# Mutations in a nanobody against tellurite resistance protein

The starting design was a 123-residue nanobody (VHH), modelled against a mostly helical patch of a tellurite resistance protein from Gammaproteobacteria.

Target sequence: MKKLDRNAALASWFFYQTYGVDKKVSTPQKLHYLSLLLACAKADGDVSQKEMDYFIGAAFARGCTEEMVEALIESETTIDLSTEVVNFIEVNPNAKKSDVLSLLYSAMQVCAADGTYSTEEVNAIRKISSLLGISKEELQKVEDFFAKELSLKQEARVLFVG

Starting design: EVQLLESGGGEVQPGGSLRLSCAASGFLFSSYTMSWYRQAPGKQREWVSTIDKDGNTDYAESVKGRFTISRDNAKNTLYLQMSSLRAEDTAVYYCAKLPIGLRSKDPEDMPYWGQGTLVTVKP

Predicted starting complex, target first:
């Protein structure tokens, strides 16, 4: 019987549970992805406790170590959004459109973790999508997908928690 | 492509009524908060009314009791029933789609507008 690898198991479960796929990402790809995600949430200057809690959970679910999460949280107060996009492109030169769309979806989840998000966070997501070559129409499809997810969560609360 | 097409504007006497429509396409209409705005000649665009995905409504004080916002999710259409119209209601009326989760009434925060429909209330 193989030894359990907690972080690998979480990442495998996360991608299957979220997207129905078996996907693996390198540590540099993961860190720059999450760095960009956190930059979106900080677009209005600060991250709420709910947004931070969501981000931390999302990072662990993708198989990050505690050390990686701590480094992400400590490092980005001075990094602007354009710099984070450049870093993402450098590490992910062959990123598929679907990888970018999933990034934008995850950013919506983090930014809206407290139920709403600010104009600055909305504009940050739009800026990232434009810089990564995603059309307004494609971004609208991601937003529609997120809207469906929110509706399912509401239904789940009624059926399974109530 | 998100499209919003307003219609139903026209000339009306004071005290009269009009029903504005906004045909929406290119997005999952039933999941989004929708708003009406208006812009009088020489003035800034101002918020009129909002209806969320669950049918909860809100109105600017200047139109409360006279205007009714509604939606038909099966037809992807937003409505504004206007009654007891006054000269100050003369404006171009616009519908707007709010991004998911946004609660702003500031017109500068709205990413998508229709072309507008003119309502003129005669003196």
């Amino acid at each position: 019987m193989k030894k359990l690898d907690r972080n690998a198991a979480l990442a495998s479960w996360f991608f299957y549970q979220t997207y129905g796929v078996d996907k693996k990402v390198s540590t540099p790809q993961k860190l720059h992805y999450l760095s960009l995600l956190l930059a979106c949430a900080k677009a209005d200057g600060d991250v709420s406790q709910k947004e931070m809690d969501y981000f931390i959970g999302a990072a662990f679910a993708r198989g990050c170590t505690e050390e990686m999460v701590e480094a992400l949280i400590e490092s980005e107060t001075t990094i602007d959004l354009s710099t984070e996009v450049v870093n993402f492109i450098e590490v992910n030169p062959n990123a598929k459109k679907s990888d970018v769309l999933s990034l934008l979806y995850s950013a919506m989840q983090v930014c809206a973790a407290d139920g709403t998000y600010s104009t600055e966070e909305v504009n940050a997501i739009r800026k990232i999508s434009s810089l990564l070559g995603i059309s307004k129409e494609e971004l609208q499809k991601v937003e529609d997908f997120f809207a469906k997810e929110l509706s399912l969560k509401q239904e789940a609360r009624v059926l399974f928690v109530g | 492509e998100v499209q919003l097409l307003e219609s139903g504007g026209g000339e009306v006497q004071p005290g009269g009524s009009l029903r504005l429509s906004c045909a929406a396409s290119g997005f999952l209409f039933s999941s989004y908060t929708m708003s009406w705005y208006r812009q009088a000649p020489g003035k800034q665009r101002e918020w009129v009314s909002t209806i969320d995905k669950d049918g909860n409504t809100d109105y600017a004080e200047s139109v409360k009791g006279r205007f009714t916002i509604s939606r038909d999710n099966a037809k992807n259409t937003l409505y504004l029933q206007m009654s007891s119209l006054r000269a100050e209601d003369t404006a171009v009326y616009y519908c707007a789609k709010l991004p998911i989760g946004l609660r702003s009434k500031d017109p500068e925060d709205m990413p998508y507008w229709g072309q507008g429909t003119l309502v003129t209330v005669k003196p």

With each chain numbered sequentially, the binder's CDR1 residues F27, L28 and Y32 lay along the target helix carrying Q140, E143 and D144. In CDR3, K97 formed a salt bridge with target E143, I100 sat against the same helix, and P99 and D109 reached target V122 and T119, respectively. All structures and binding effects described here, however plausible, were computed rather than measured.

## Step 1: G101Y

With G101Y, the binder was predicted to bind about as tightly as the starting design, which remained the baseline. The CDR3 glycine had only grazed target G115, T116 and Y117, whereas tyrosine rested against target A112, G115, T116 and L150. The extra contact brought no evident gain.

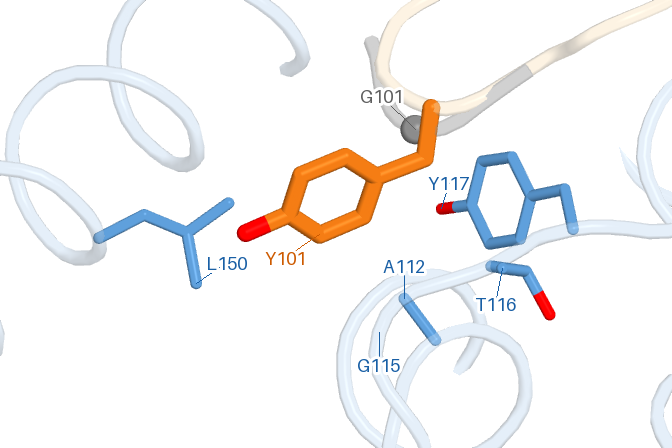
G101Y near target A112, G115, T116, Y117 and L150, with the old side chain gray, the new one orange and target residues blue. Here and below, any dashes link polar atoms that lie close in one sampled model; the text goes by what most predictions agree on, which may be fewer bonds.

## Step 2: P99R

P99R seemed to hurt predicted binding badly. The CDR3 proline had packed against target V122, and the arginine variant could not be placed reliably. A long, charged side chain probably fitted poorly beside that nonpolar residue.

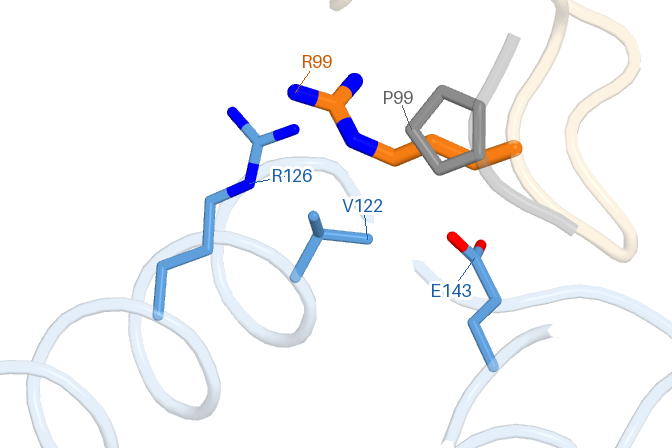
P99R with target V122, R126 and E143.

## Step 3: P99A

Following P99A, the complex showed essentially unchanged computed binding, and proline stayed. Alanine kept the contact with target V122 and added one with target Y117. Together with the arginine result, this suggested that a small nonpolar side chain mattered more than the proline ring itself.

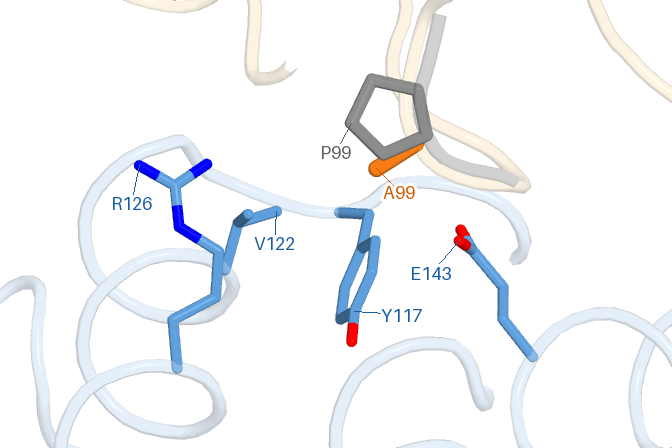
P99A with target Y117, V122, R126 and E143.

## Step 4: L28Y

For predicted binding, L28Y was detrimental. The CDR1 leucine had lain against target D144 and K148, with its backbone hydrogen-bonded to D144. The variant gave no dependable binding geometry, so a poor fit of the larger ring was only a possible explanation.

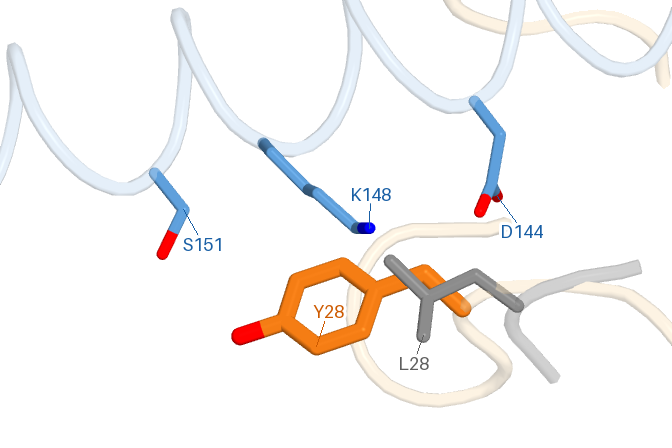
L28Y with target D144, K148 and S151.

## Step 5: L102I

With L102I, the modelled binder appeared to hold the target less tightly. This CDR3 leucine had only brushed target Y117, S118, T119 and V122, and the variant's placement was uncertain. Such light contacts did not explain the loss, though branching nearer the backbone may have disturbed the loop.

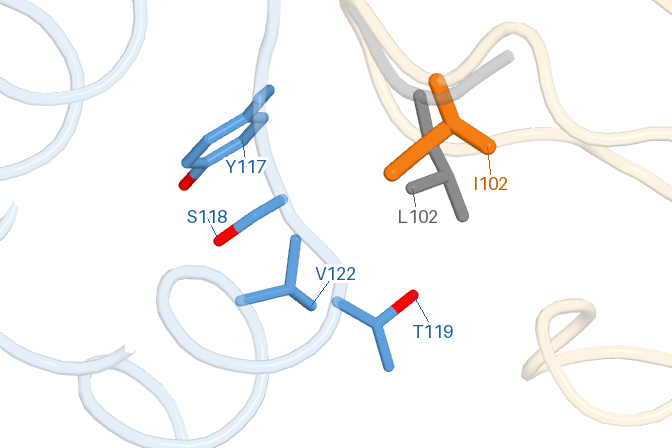
L102I with target Y117, S118, T119 and V122.

## Step 6: Y32W

Y32W seemed to do severe harm to computed binding. The CDR1 tyrosine had hydrogen-bonded to target Q140 and D144, and to the target backbone at E143 and D144. No convincing arrangement emerged with tryptophan, which is bulkier, lacks the hydroxyl and probably could not maintain that network.

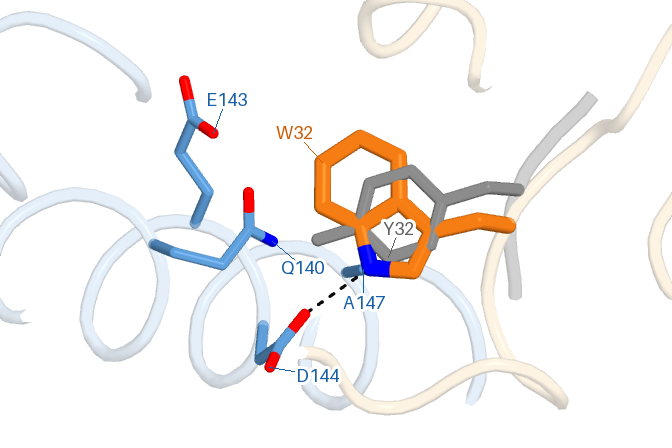
Y32W with target Q140, E143, D144 and A147.

## Step 7: G101L

Following G101L, the complex showed improved predicted binding, and this variant became the baseline. Where glycine had made little contact, leucine packed against target Y117 and L150. Binder L102 also settled against target S118, and binder Y112 against target K136. Leucine's shape may have suited this hydrophobic patch better than tyrosine's flat ring had.

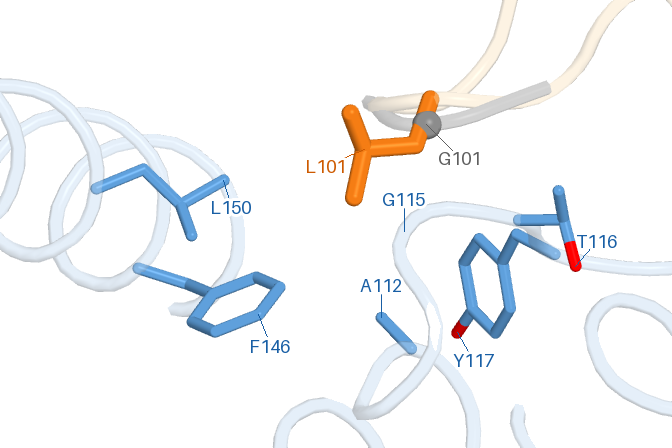
G101L with target A112, G115, T116, Y117, F146 and L150.

## Step 8: I100Y

I100Y was strongly detrimental to modelled binding. Tyrosine kept isoleucine's contacts with target E143, F146 and A147 and also reached target L150. However, binder L101 lost its own contact with L150, and binder Y32 lost its hydrogen bond to the target backbone at E143. The ring apparently gained its reach at the expense of other binder residues.

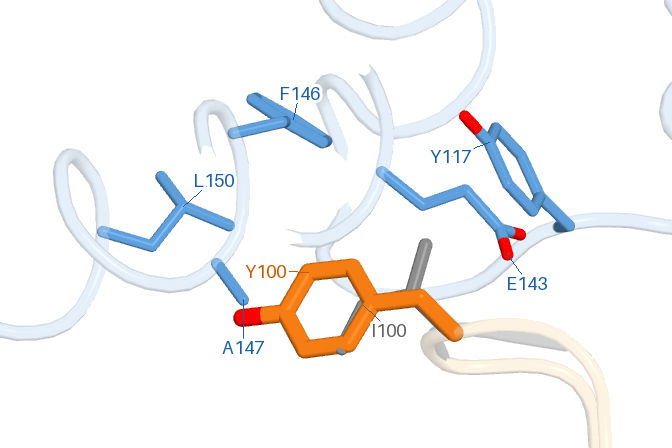
I100Y with target Y117, E143, F146, A147 and L150.

## Step 9: F27H

With F27H, the binder was expected to bind far less tightly. The CDR1 phenylalanine had leaned on target Q140, and the histidine variant could not be positioned with confidence. The smaller, more polar ring may have weakened that contact or the loop's internal support.

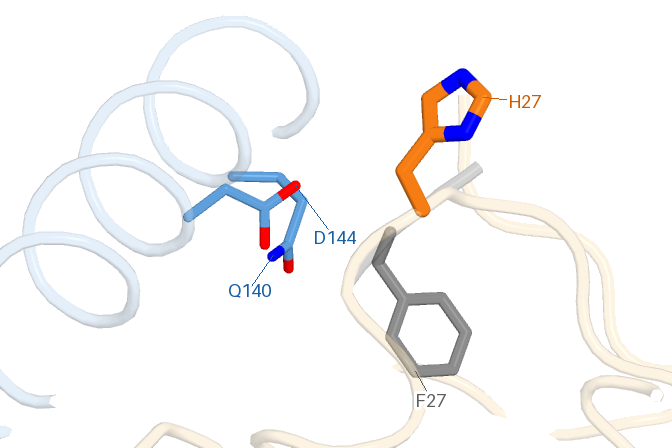
F27H laid onto the earlier design's pose, with target Q140 and D144.

## Step 10: M110A

M110A seemed not to matter for predicted binding and was not carried forward. Neither side chain at this CDR3 position made lasting contact with the target. Binder L102 lost its packing against target S118, at no apparent cost.

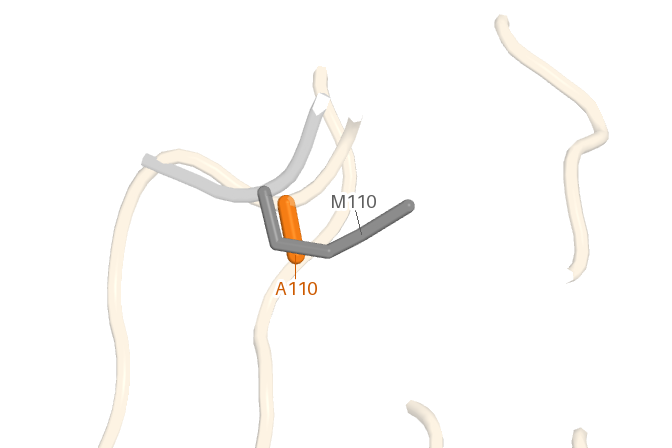
M110A, with no target residue close enough to be drawn.

## Step 11: P111D

Following P111D, computed binding improved, making G101L+P111D the baseline. Both proline and aspartate at this CDR3 position made a backbone hydrogen bond to target K136. Aspartate also put a negative charge near the similarly charged target E143, which lost its packing with binder Y32 and its hydrogen bond to the backbone of binder I100. These contacts did not account for the gain.

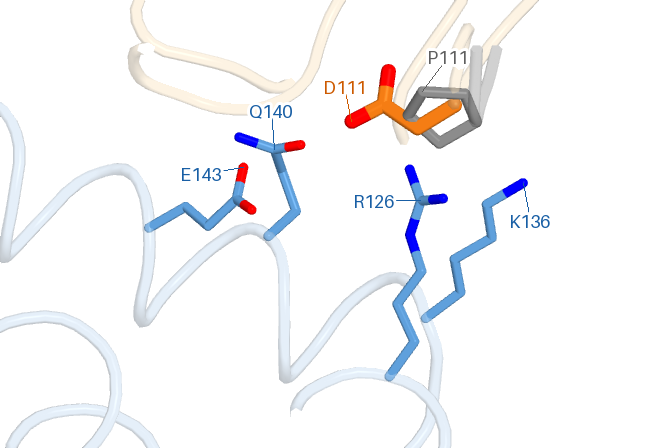
P111D with target R126, K136, Q140 and E143.

## Step 12: L101G

For modelled binding, the reversion L101G was detrimental. In the baseline, leucine lay against target Y117, F146 and L150, whereas glycine only skimmed Y117. Binder I100 regained its backbone hydrogen bond to target E143 but lost contact with target Y117. This supported the idea that leucine's hydrophobic packing still contributed alongside P111D.

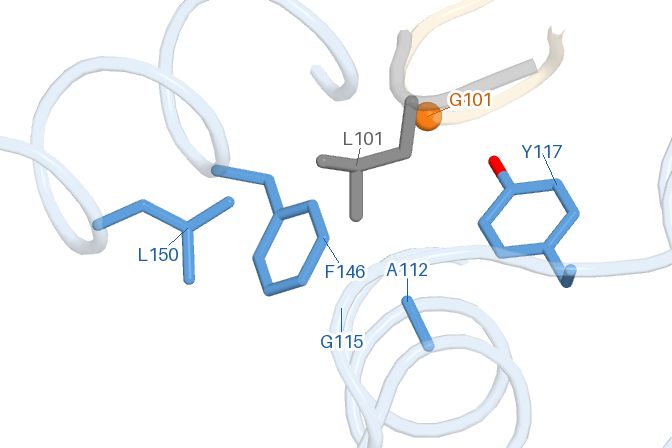
L101G with target A112, G115, Y117, F146 and L150.

## Step 13: S31M

With S31M, the binder was predicted to bind about as tightly as the baseline, so serine stayed. The CDR1 serine had scarcely reached target A147, while methionine packed against target A147 and S151. Covering more of the helix here offered no clear advantage.

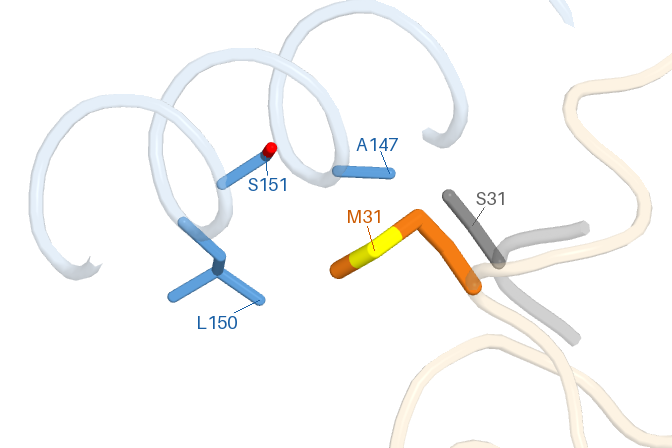
S31M with target A147, L150 and S151.

## Step 14: K97S

K97S seemed to hurt computed binding greatly. Lysine had supplied a hydrogen bond to target Q140 and a salt bridge with target E143, and the short, uncharged serine made no consistent contact. A new salt bridge between binder D111 and target R126 did not compensate. Lysine's reach and positive charge were probably both useful beside the target glutamate.

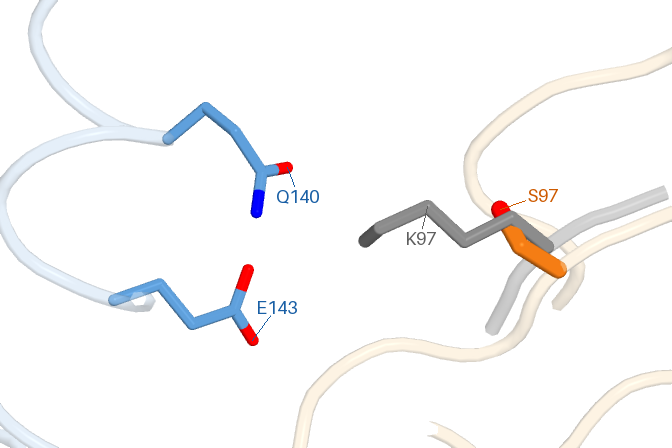
K97S with target Q140 and E143.

## Step 15: L101V

Following L101V, the complex showed sharply impaired predicted binding. Leucine's packing against target Y117, F146 and L150 dwindled to glancing contact. Binder I100 also came away from target Y117, and binder L102 from target S118. Since valine cost more than glycine had, lost reach alone seemed insufficient as a reason, and its branch next to the backbone may have distorted the loop.

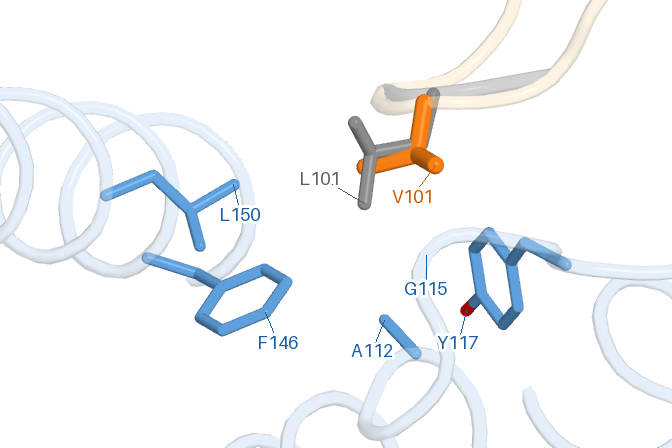
L101V with target A112, G115, Y117, F146 and L150.

## Step 16: D58E

For computed binding, D58E was neutral, and the baseline stood. The mutation lengthened a CDR2 side chain while keeping its charge, and neither form engaged the target steadily.

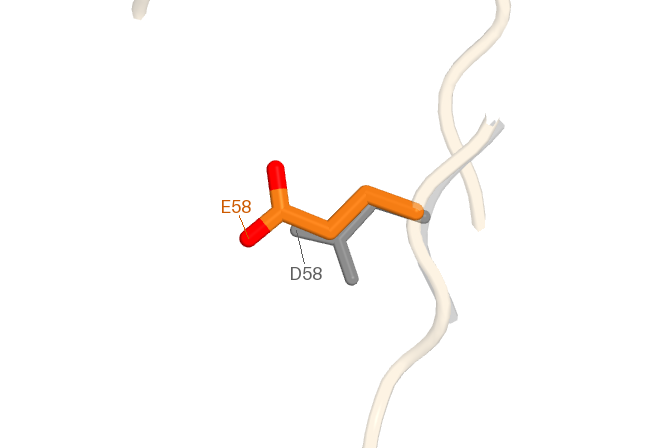
D58E, with no target residue near enough to appear.

## Step 17: I100P

With I100P, the modelled binder appeared to bind much less tightly. Isoleucine had packed against target Y117, E143, F146 and A147, of which proline retained only E143. Binder K53 gained a hydrogen bond to target Q154, and binder D111 a salt bridge with target R126. The lost hydrophobic contact, perhaps together with proline's backbone constraint, probably outweighed both.

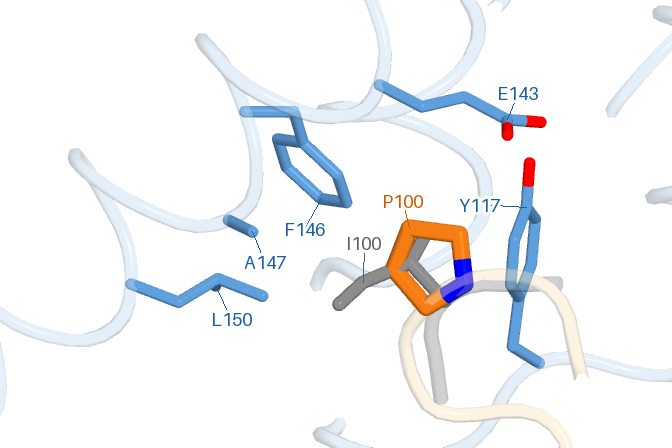
I100P with target Y117, E143, F146, A147 and L150.

## G101L+P111D

The best design in the series carried G101L+P111D. Its predicted binding was far better than that of the starting design, and its interface was modelled with moderate confidence.

Final design: EVQLLESGGGEVQPGGSLRLSCAASGFLFSSYTMSWYRQAPGKQREWVSTIDKDGNTDYAESVKGRFTISRDNAKNTLYLQMSSLRAEDTAVYYCAKLPILLRSKDPEDMDYWGQGTLVTVKP

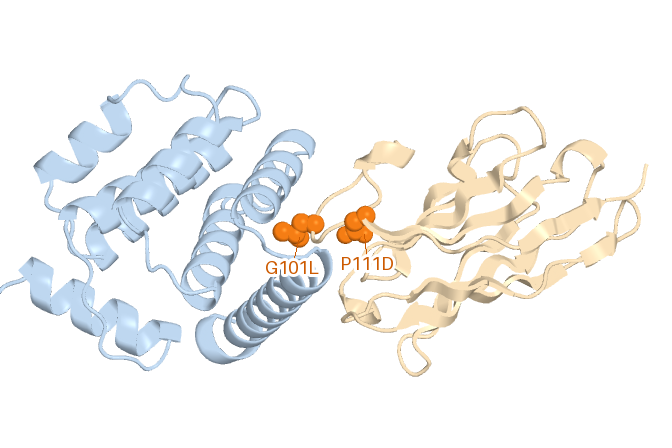
The whole final complex, with the target pale blue, the binder pale orange and the side chains changed by G101L+P111D as orange spheres.

The predictions favored a binder that combined polar contacts to target Q140, E143 and D144 with hydrophobic packing around target Y117, F146 and L150. On the binder, the polar side called for tyrosine at 32 and lysine at 97, supported by F27 and L28. The hydrophobic side called for isoleucine at 100, leucines at 101 and 102, and a small residue, proline or alanine, at 99. Aspartate was preferred over proline at 111 for reasons the contacts left unclear, while the mutations tried at 31, 58 and 110 made little difference.

The changes to avoid, by the same predictions, were larger aromatic rings at binder positions 28, 32 and 100, histidine at 27, arginine at 99, proline at 100, branching next to the backbone at 101 or 102, and loss of the K97 or L101 side chain.